Nanobody design against a Spirochaetaceae cupin domain-containing protein

Target sequence: MVRLEEIIKRYSLVPLEKEGGYFSFLSAFGNDAGCIFYLITKNSFSSLHALENDEIWFFLEGGNAEQVIYENGERSVRVLGKDSRFSLVRKNCFQATRLLDGDYALFSTVMSPRYKDSDYITPSSLFLLSHPEAEELL

Starting nanobody, numbered sequentially along the chain: QVQLVESGGGLVRTGGSLRLSCAASGSISNVLAVKWYRQAPGLQREWIATIFKDGRTRYASSVEGRFTGSRENEETVYLYLNNLEPEDTAVYYCEVLTARESYAYWGQGTQVTVSS

Here is the predicted structure of the unmutated complex.
Amino acid sequence: MVRLEEIIKRYSLVPLEKEGGYFSFLSAFGNDAGCIFYLITKNSFSSLHALENDEIWFFLEGGNAEQVIYENGERSVRVLGKDSRFSLVRKNCFQATRLLDGDYALFSTVMSPRYKDSDYITPSSLFLLSHPEAEELL
Amino acid sequence: QVQLVESGGGLVRTGGSLRLSCAASGSISNVLAVKWYRQAPGLQREWIATIFKDGRTRYASSVEGRFTGSRENEETVYLYLNNLEPEDTAVYYCEVLTARESYAYWGQGTQVTVSS
């Protein structure tokens, strides 16, 4: 609790309305790349979505997180934490990331090109009908 | 090498109750979450509950208020099914998530049949 509040204040994290969680922009770099801090909590997480560009996740600190990815119609699960800090989520693959233990998990994520609101893709009704197990990730 | 064994299914009348269990047959360390799913004949598998290591629980809207998950110990999780309806008829499966492995472990399932 105290550490969570300290991190939010220290990094000026703000709620991310569509996806969930908290973020702050760190830097642009290269031609069009960018990186952010991204934080999830027990009650606010990366809800099921896809992005039009690849996204790299680096685990920085906190509890373990489950990352569910749908690639070519196949569901897979990764656990990000101290023992596995890296994940690459390919563009147009639905993903969700949520806290498994502890009070928070802090990441840095990197995109090239960097995030724009038009890159954000919500799951269609057809996707959800063909993946009813994904209700947990909404 | 590790196998999950679901048990506790059976035939019950509408309004009845069952307790399902999910237990590992081998050594699994640092279980972070146990998830329950079900699959009715001709339908795809759906998520129904998650029980986290710290005792938090989440439920699908179709079962919230009727099903309760609890963790007995590191290796055993229960799902209490109350006020069962014919629509709850399905094979119930558990999935276990661990800190050291990204794999979900699945059992063979336990049949629940609810008669009117």

All structures and binding outcomes here are computed estimates, and none has been measured.

Trial 1. With R58E/L97N, the binder is predicted to fall far short of the starting design, which remains the working design. The binder's Arg58, in CDR2, hydrogen-bonds to the backbone of target Glu136 and lies against the like-charged target Arg98, while Leu97 in CDR3 rests on target Glu66. The variant has no reliable docked structure. Glutamate might complement Arg98, but it cannot donate that hydrogen bond, and asparagine gives up leucine's nonpolar surface. Either change could be responsible.

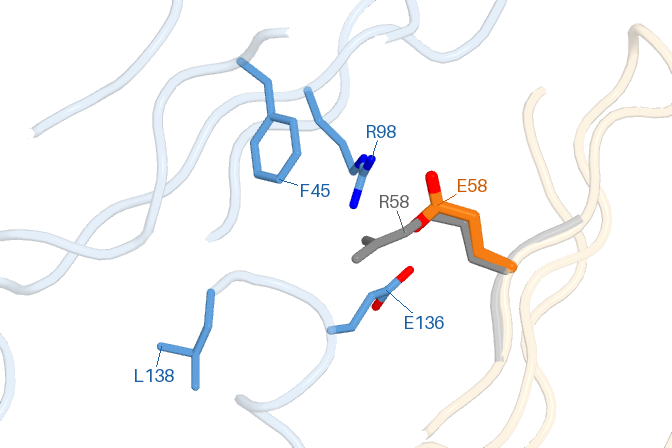
R58E overlaid on the earlier design's pose near target Phe45, Arg98, Glu136 and Leu138, with the old side chain gray, the new one orange and target residues blue. Dashes in these pictures mark polar contacts in a single prediction; some don't hold up in repeat predictions, and the text doesn't count them.

Trial 2. The L32S/L97H variant is expected to associate with the target far less readily than the working design. The binder's Leu32, in CDR1, covers target Asn64 and Leu100, and Leu97 meets target Glu66. Both become more polar, and no dependable pose emerges. Lost hydrophobic packing is a plausible cause, although the two positions cannot be judged separately.

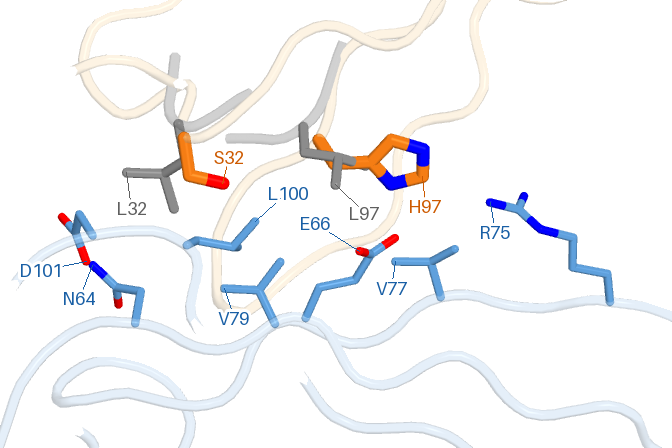
L32S/L97H overlaid on the earlier design's pose, among target Asn64, Glu66, Arg75, Val77, Val79, Leu100 and Asp101.

Trial 3. For this binder, K35A/T98V greatly hinders predicted binding. Its Lys35, in CDR1, forms salt bridges with target Glu66 and Glu136, despite the nearby positive charge of target Arg75. Its Thr98, in CDR3, only grazes target Val79. The variant cannot be placed with confidence. Removing the lysine is the likelier cause, since alanine has neither the reach nor the charge to engage the glutamates.

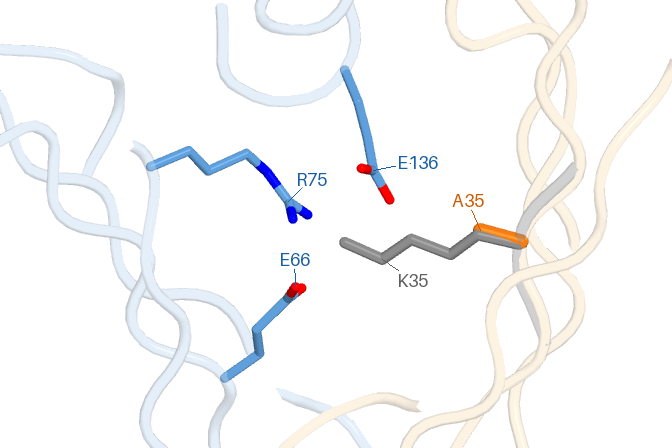
K35A overlaid on the earlier design's pose, beside target Glu66, Arg75 and Glu136.

Trial 4. If K35N goes ahead, the working design is predicted to remain the better binder by a wide margin. Again there is no trustworthy pose, and this time the change at binder position 35 stands alone. Asparagine can hydrogen-bond, but it is short and neutral. Together with trial 3, this suggests that target Glu66 and Glu136 need a long, positively charged partner here.

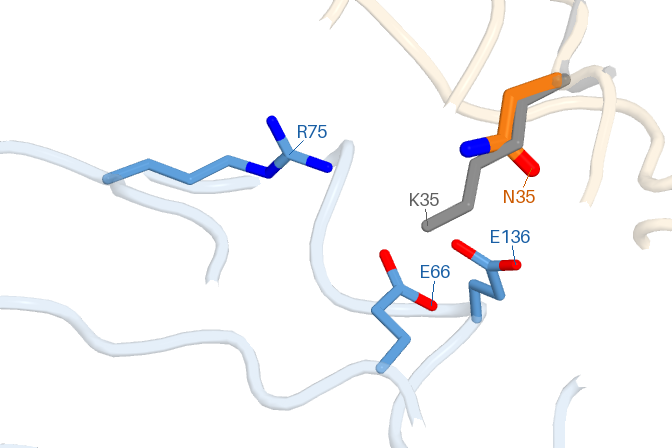
K35N overlaid on the earlier design's pose, beside target Glu66, Arg75 and Glu136.

Trial 5. By the model's reckoning, the A99Y variant is a weaker binder than the working design. The binder's Ala99, in CDR3, lightly brushes target Asn64, Val79 and Asp83, whereas tyrosine settles against Asn64. That firmer contact brings no benefit. The ring may be awkward for the loop to accommodate, but the contacts do not establish a reason.

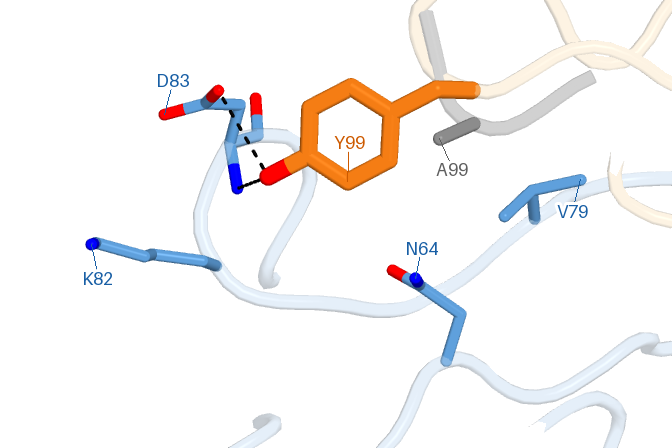
A99Y with target Asn64, Val79, Lys82 and Asp83.

Trial 6. Upon T50K/F52Y, the complex is predicted to form more readily, and this variant becomes the working design. In CDR2, the binder's Thr50 hydrogen-bonds to target Glu136, and its replacement, Lys50, makes salt bridges with both Glu66 and Glu136. Tyr52 lies on target Leu100 just as Phe52 does, keeping the aromatic face and adding a hydroxyl. Elsewhere, binder Arg58 stops packing against target Arg98. The new salt bridges are a tempting explanation, but neither mutation is tested alone.

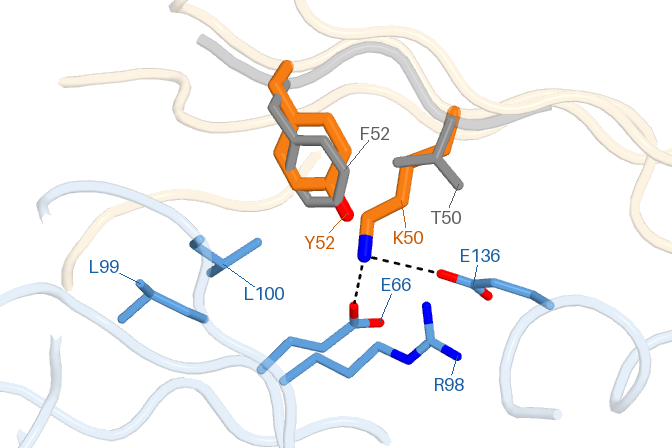
T50K/F52Y with target Glu66, Arg98, Leu99, Leu100 and Glu136.

Trial 7. Carrying D54L/R56N, the binder is predicted to underperform the working design badly. Both positions are in CDR2: Asp54 just reaches target Lys42, while Arg56 lies along that lysine, despite their like charges, and hydrogen-bonds to the backbone of target Leu100. No convincing complex is found for the variant. Leucine removes a negative charge near Lys42, and asparagine is probably too short to stand in for arginine.

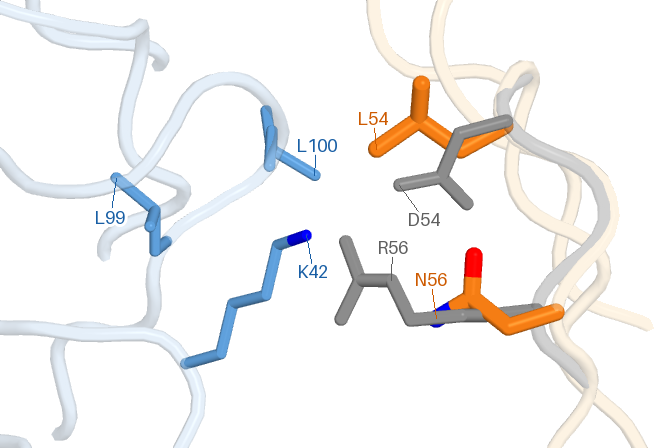
D54L/R56N overlaid on the earlier design's pose, near target Lys42, Leu99 and Leu100.

Trial 8. The E95D/A99K variant should, by prediction, engage the target much less readily than the working design. The binder's Glu95, in CDR3, forms a salt bridge with target Arg75, and Ala99 has only glancing contacts with target Asn64, Val79 and Asp83. The variant's placement is too uncertain to read. Aspartate keeps the charge but may fall short of Arg75, and lysine, like tyrosine earlier, may be too large for position 99.

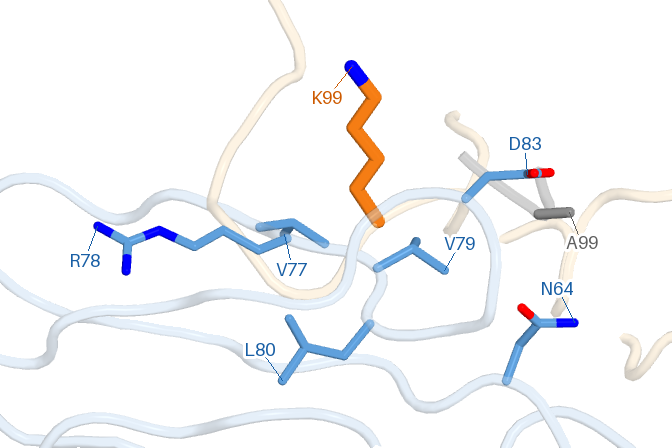
A99K overlaid on the earlier design's pose, among target Asn64, Val77, Arg78, Val79, Leu80 and Asp83.

Trial 9. L32I/R56N is a major setback for predicted binding. The binder's Ile32 keeps leucine's contacts with target Asn64 and Leu100. Asn56, however, loses the hydrogen bond to the target Leu100 backbone and barely reaches Lys42. Added packing of binder Glu46 on target Pro132, and of binder Arg58 on target Arg98, does not compensate. These contacts and trial 7 both point to the loss of Arg56, though isoleucine's different shape may contribute.

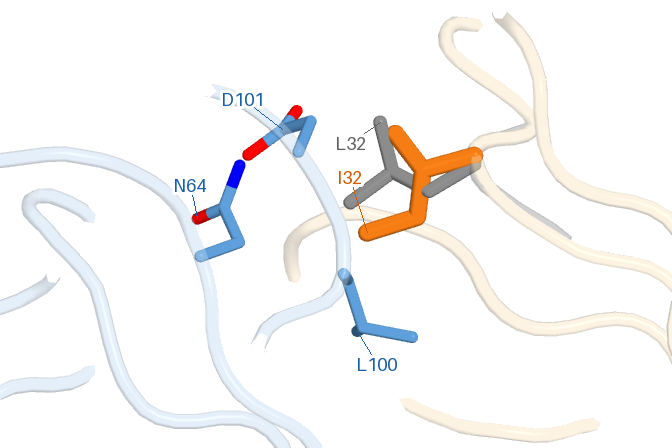
L32I with target Asn64, Leu100 and Asp101.

Trial 10. With I28G in place, the working design is expected to be outperformed, so the mutation is carried forward. Neither isoleucine nor glycine at this CDR1 position makes lasting contact with the target, but the nearby binder Leu32 now also packs against target Asp101. The benefit is presumably indirect: glycine permits backbone angles that isoleucine cannot readily adopt, which may let the loop sit better.

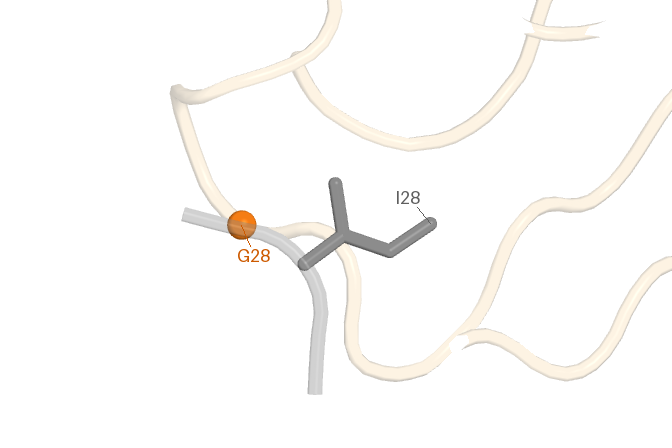
I28G with the old binder overlaid on the new pose, and no target residue close enough to be drawn.

Trial 11. The model rates V34T/K50T a stronger binder than the working design, and it takes over that role. Binder position 34, in CDR1, stays clear of the target as valine or threonine. Restoring Thr50 trades the salt bridges with target Glu66 and Glu136 for the original hydrogen bond to Glu136, and binder Glu95 now sits near the like-charged Glu66. The contacts do not explain the gain, and credit cannot be divided. The Lys50 salt bridges are evidently dispensable here, perhaps because binder Lys35 already serves both glutamates.

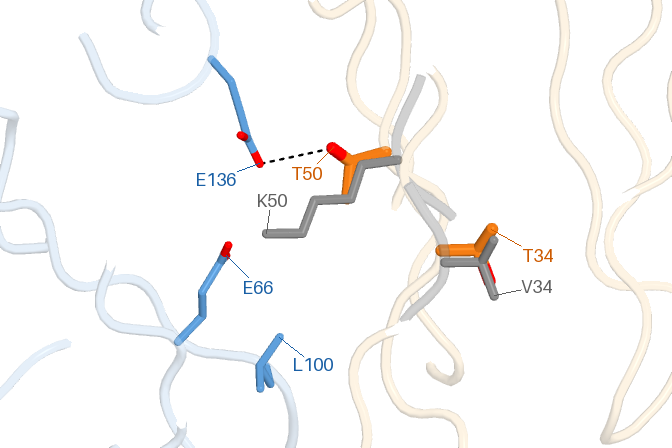
V34T/K50T with target Glu66, Leu100 and Glu136.

Trial 12. After Y52I, the modelled complex forms less readily than with the working design. The binder's Tyr52 rests on target Leu100, which isoleucine scarcely touches. Binder Arg56 also loses its hydrogen bond to that residue's backbone, binder Gln44 loses one to the target Ser130 backbone, and binder Lys35 no longer packs on target Glu136. Binder Trp47 gains a hydrogen bond to Glu136, to no net benefit. A broad ring, whether phenylalanine or tyrosine, seems to cover Leu100 better and may steady the surrounding interface.

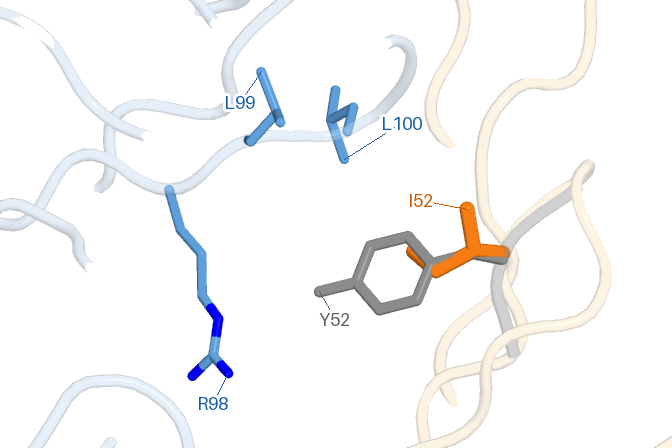
Y52I with target Arg98, Leu99 and Leu100.

Trial 13. Given L32F/T50W, the binder trails the working design by a long way in predicted binding. Its Leu32 fits against target Asn64, Leu100 and Asp101, and its Thr50 hydrogen-bonds to target Glu136. With aromatic rings at both sites, no credible pose is obtained. Crowding is a reasonable guess: position 50 accepts a flexible lysine, but a rigid indole may not fit. Phenylalanine at position 32 could also be at fault.

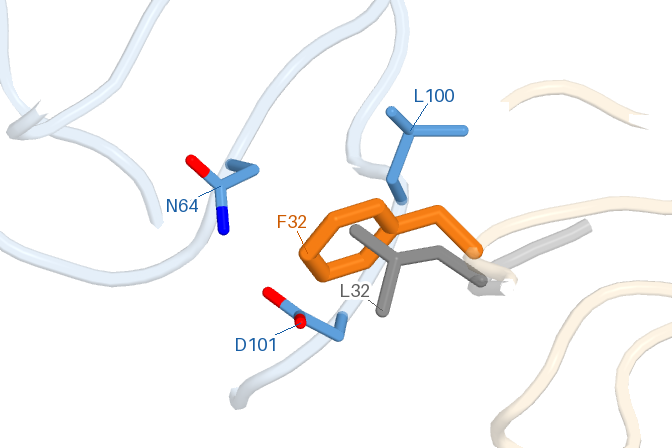
L32F with target Asn64, Leu100 and Asp101.

Trial 14. The E101R variant is predicted to associate about as readily as the working design, which is retained. Either side chain at this CDR3 position only skims target Val79. Binder Arg100 loses its salt bridge with target Asp83, while binder Glu95 is no longer close to target Glu66 and binder Arg58 again packs on target Arg98. These shifts may offset one another, and position 101 appears peripheral enough to tolerate a charge reversal.

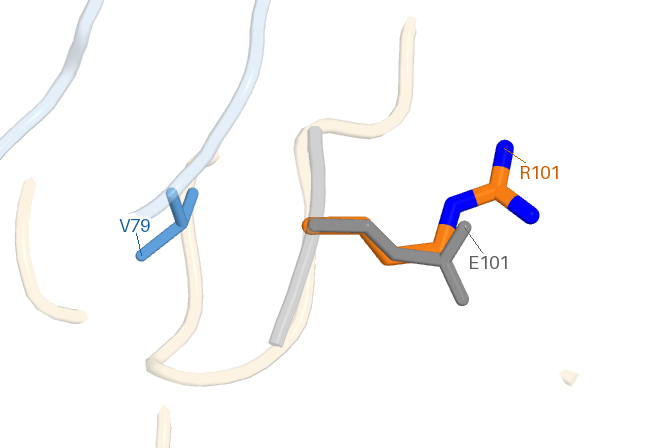
E101R with target Val79.

Trial 15. L97W/S102I hinders binding in the prediction, leaving the working design unchanged. In CDR3, Trp97 keeps leucine's contacts with target Glu66 and Leu100 and extends to Val77 and Val79. Binder Ser102 packs on Val77, but Ile102 has no consistent target contact. The like-charge approach of binder Glu95 to target Glu66 also disappears. The indole may displace position 102, or isoleucine may suit the loop poorly; either way, the wider hydrophobic contact at position 97 yields no net gain.

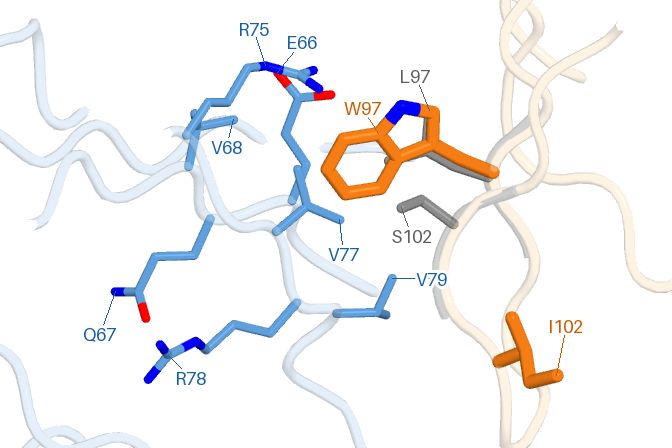
L97W/S102I with target Glu66, Gln67, Val68, Arg75, Val77, Arg78 and Val79.

The best design overall comes from trial 11 and differs from the start by I28G/V34T/F52Y. It is predicted to bind far better than the start, with a confidently modelled interface.

Final sequence: QVQLVESGGGLVRTGGSLRLSCAASGSGSNVLATKWYRQAPGLQREWIATIYKDGRTRYASSVEGRFTGSRENEETVYLYLNNLEPEDTAVYYCEVLTARESYAYWGQGTQVTVSS

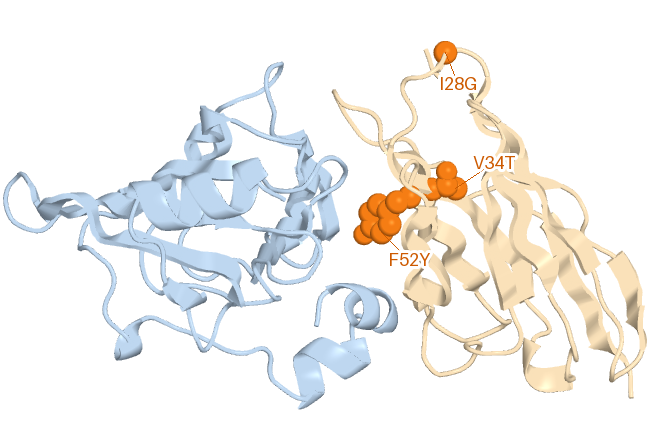
The whole final complex, with the target pale blue, the binder pale orange and side chains that differ from the start shown as orange spheres.

The predictions favor a binder that matches the target's charged cluster, with Lys35 bridging target Glu66 and Glu136 and Glu95 pairing with target Arg75. A small polar Thr50 suffices beside Glu136. Around target Leu100, they favor an aromatic ring at binder position 52, leucines at 32 and 97, and a long Arg56 that reaches the backbone of target Leu99 and Leu100. The evidence is most direct for positions 35 and 52, where single mutations isolate the effect.

The binder's framework supplies further contacts that these trials leave untested: Tyr37 with target Arg75 and Glu133, Gln44 with Ser130 and Pro132, Trp47 with Glu133, Glu135 and Glu136, and Ser61 with Glu135. Away from the target, Gly28 is favored, and Thr34 is part of a favored pair.

The predictions argue against neutralizing binder Lys35, shortening Arg56, dropping the ring at position 52 or enlarging Ala99. Less certainly, since these changes come only in pairs, they discourage polar replacements for Leu32 and Leu97, bulky aromatics at 32, 50 and 97, a shorter acid at 95 and a charge reversal at 58.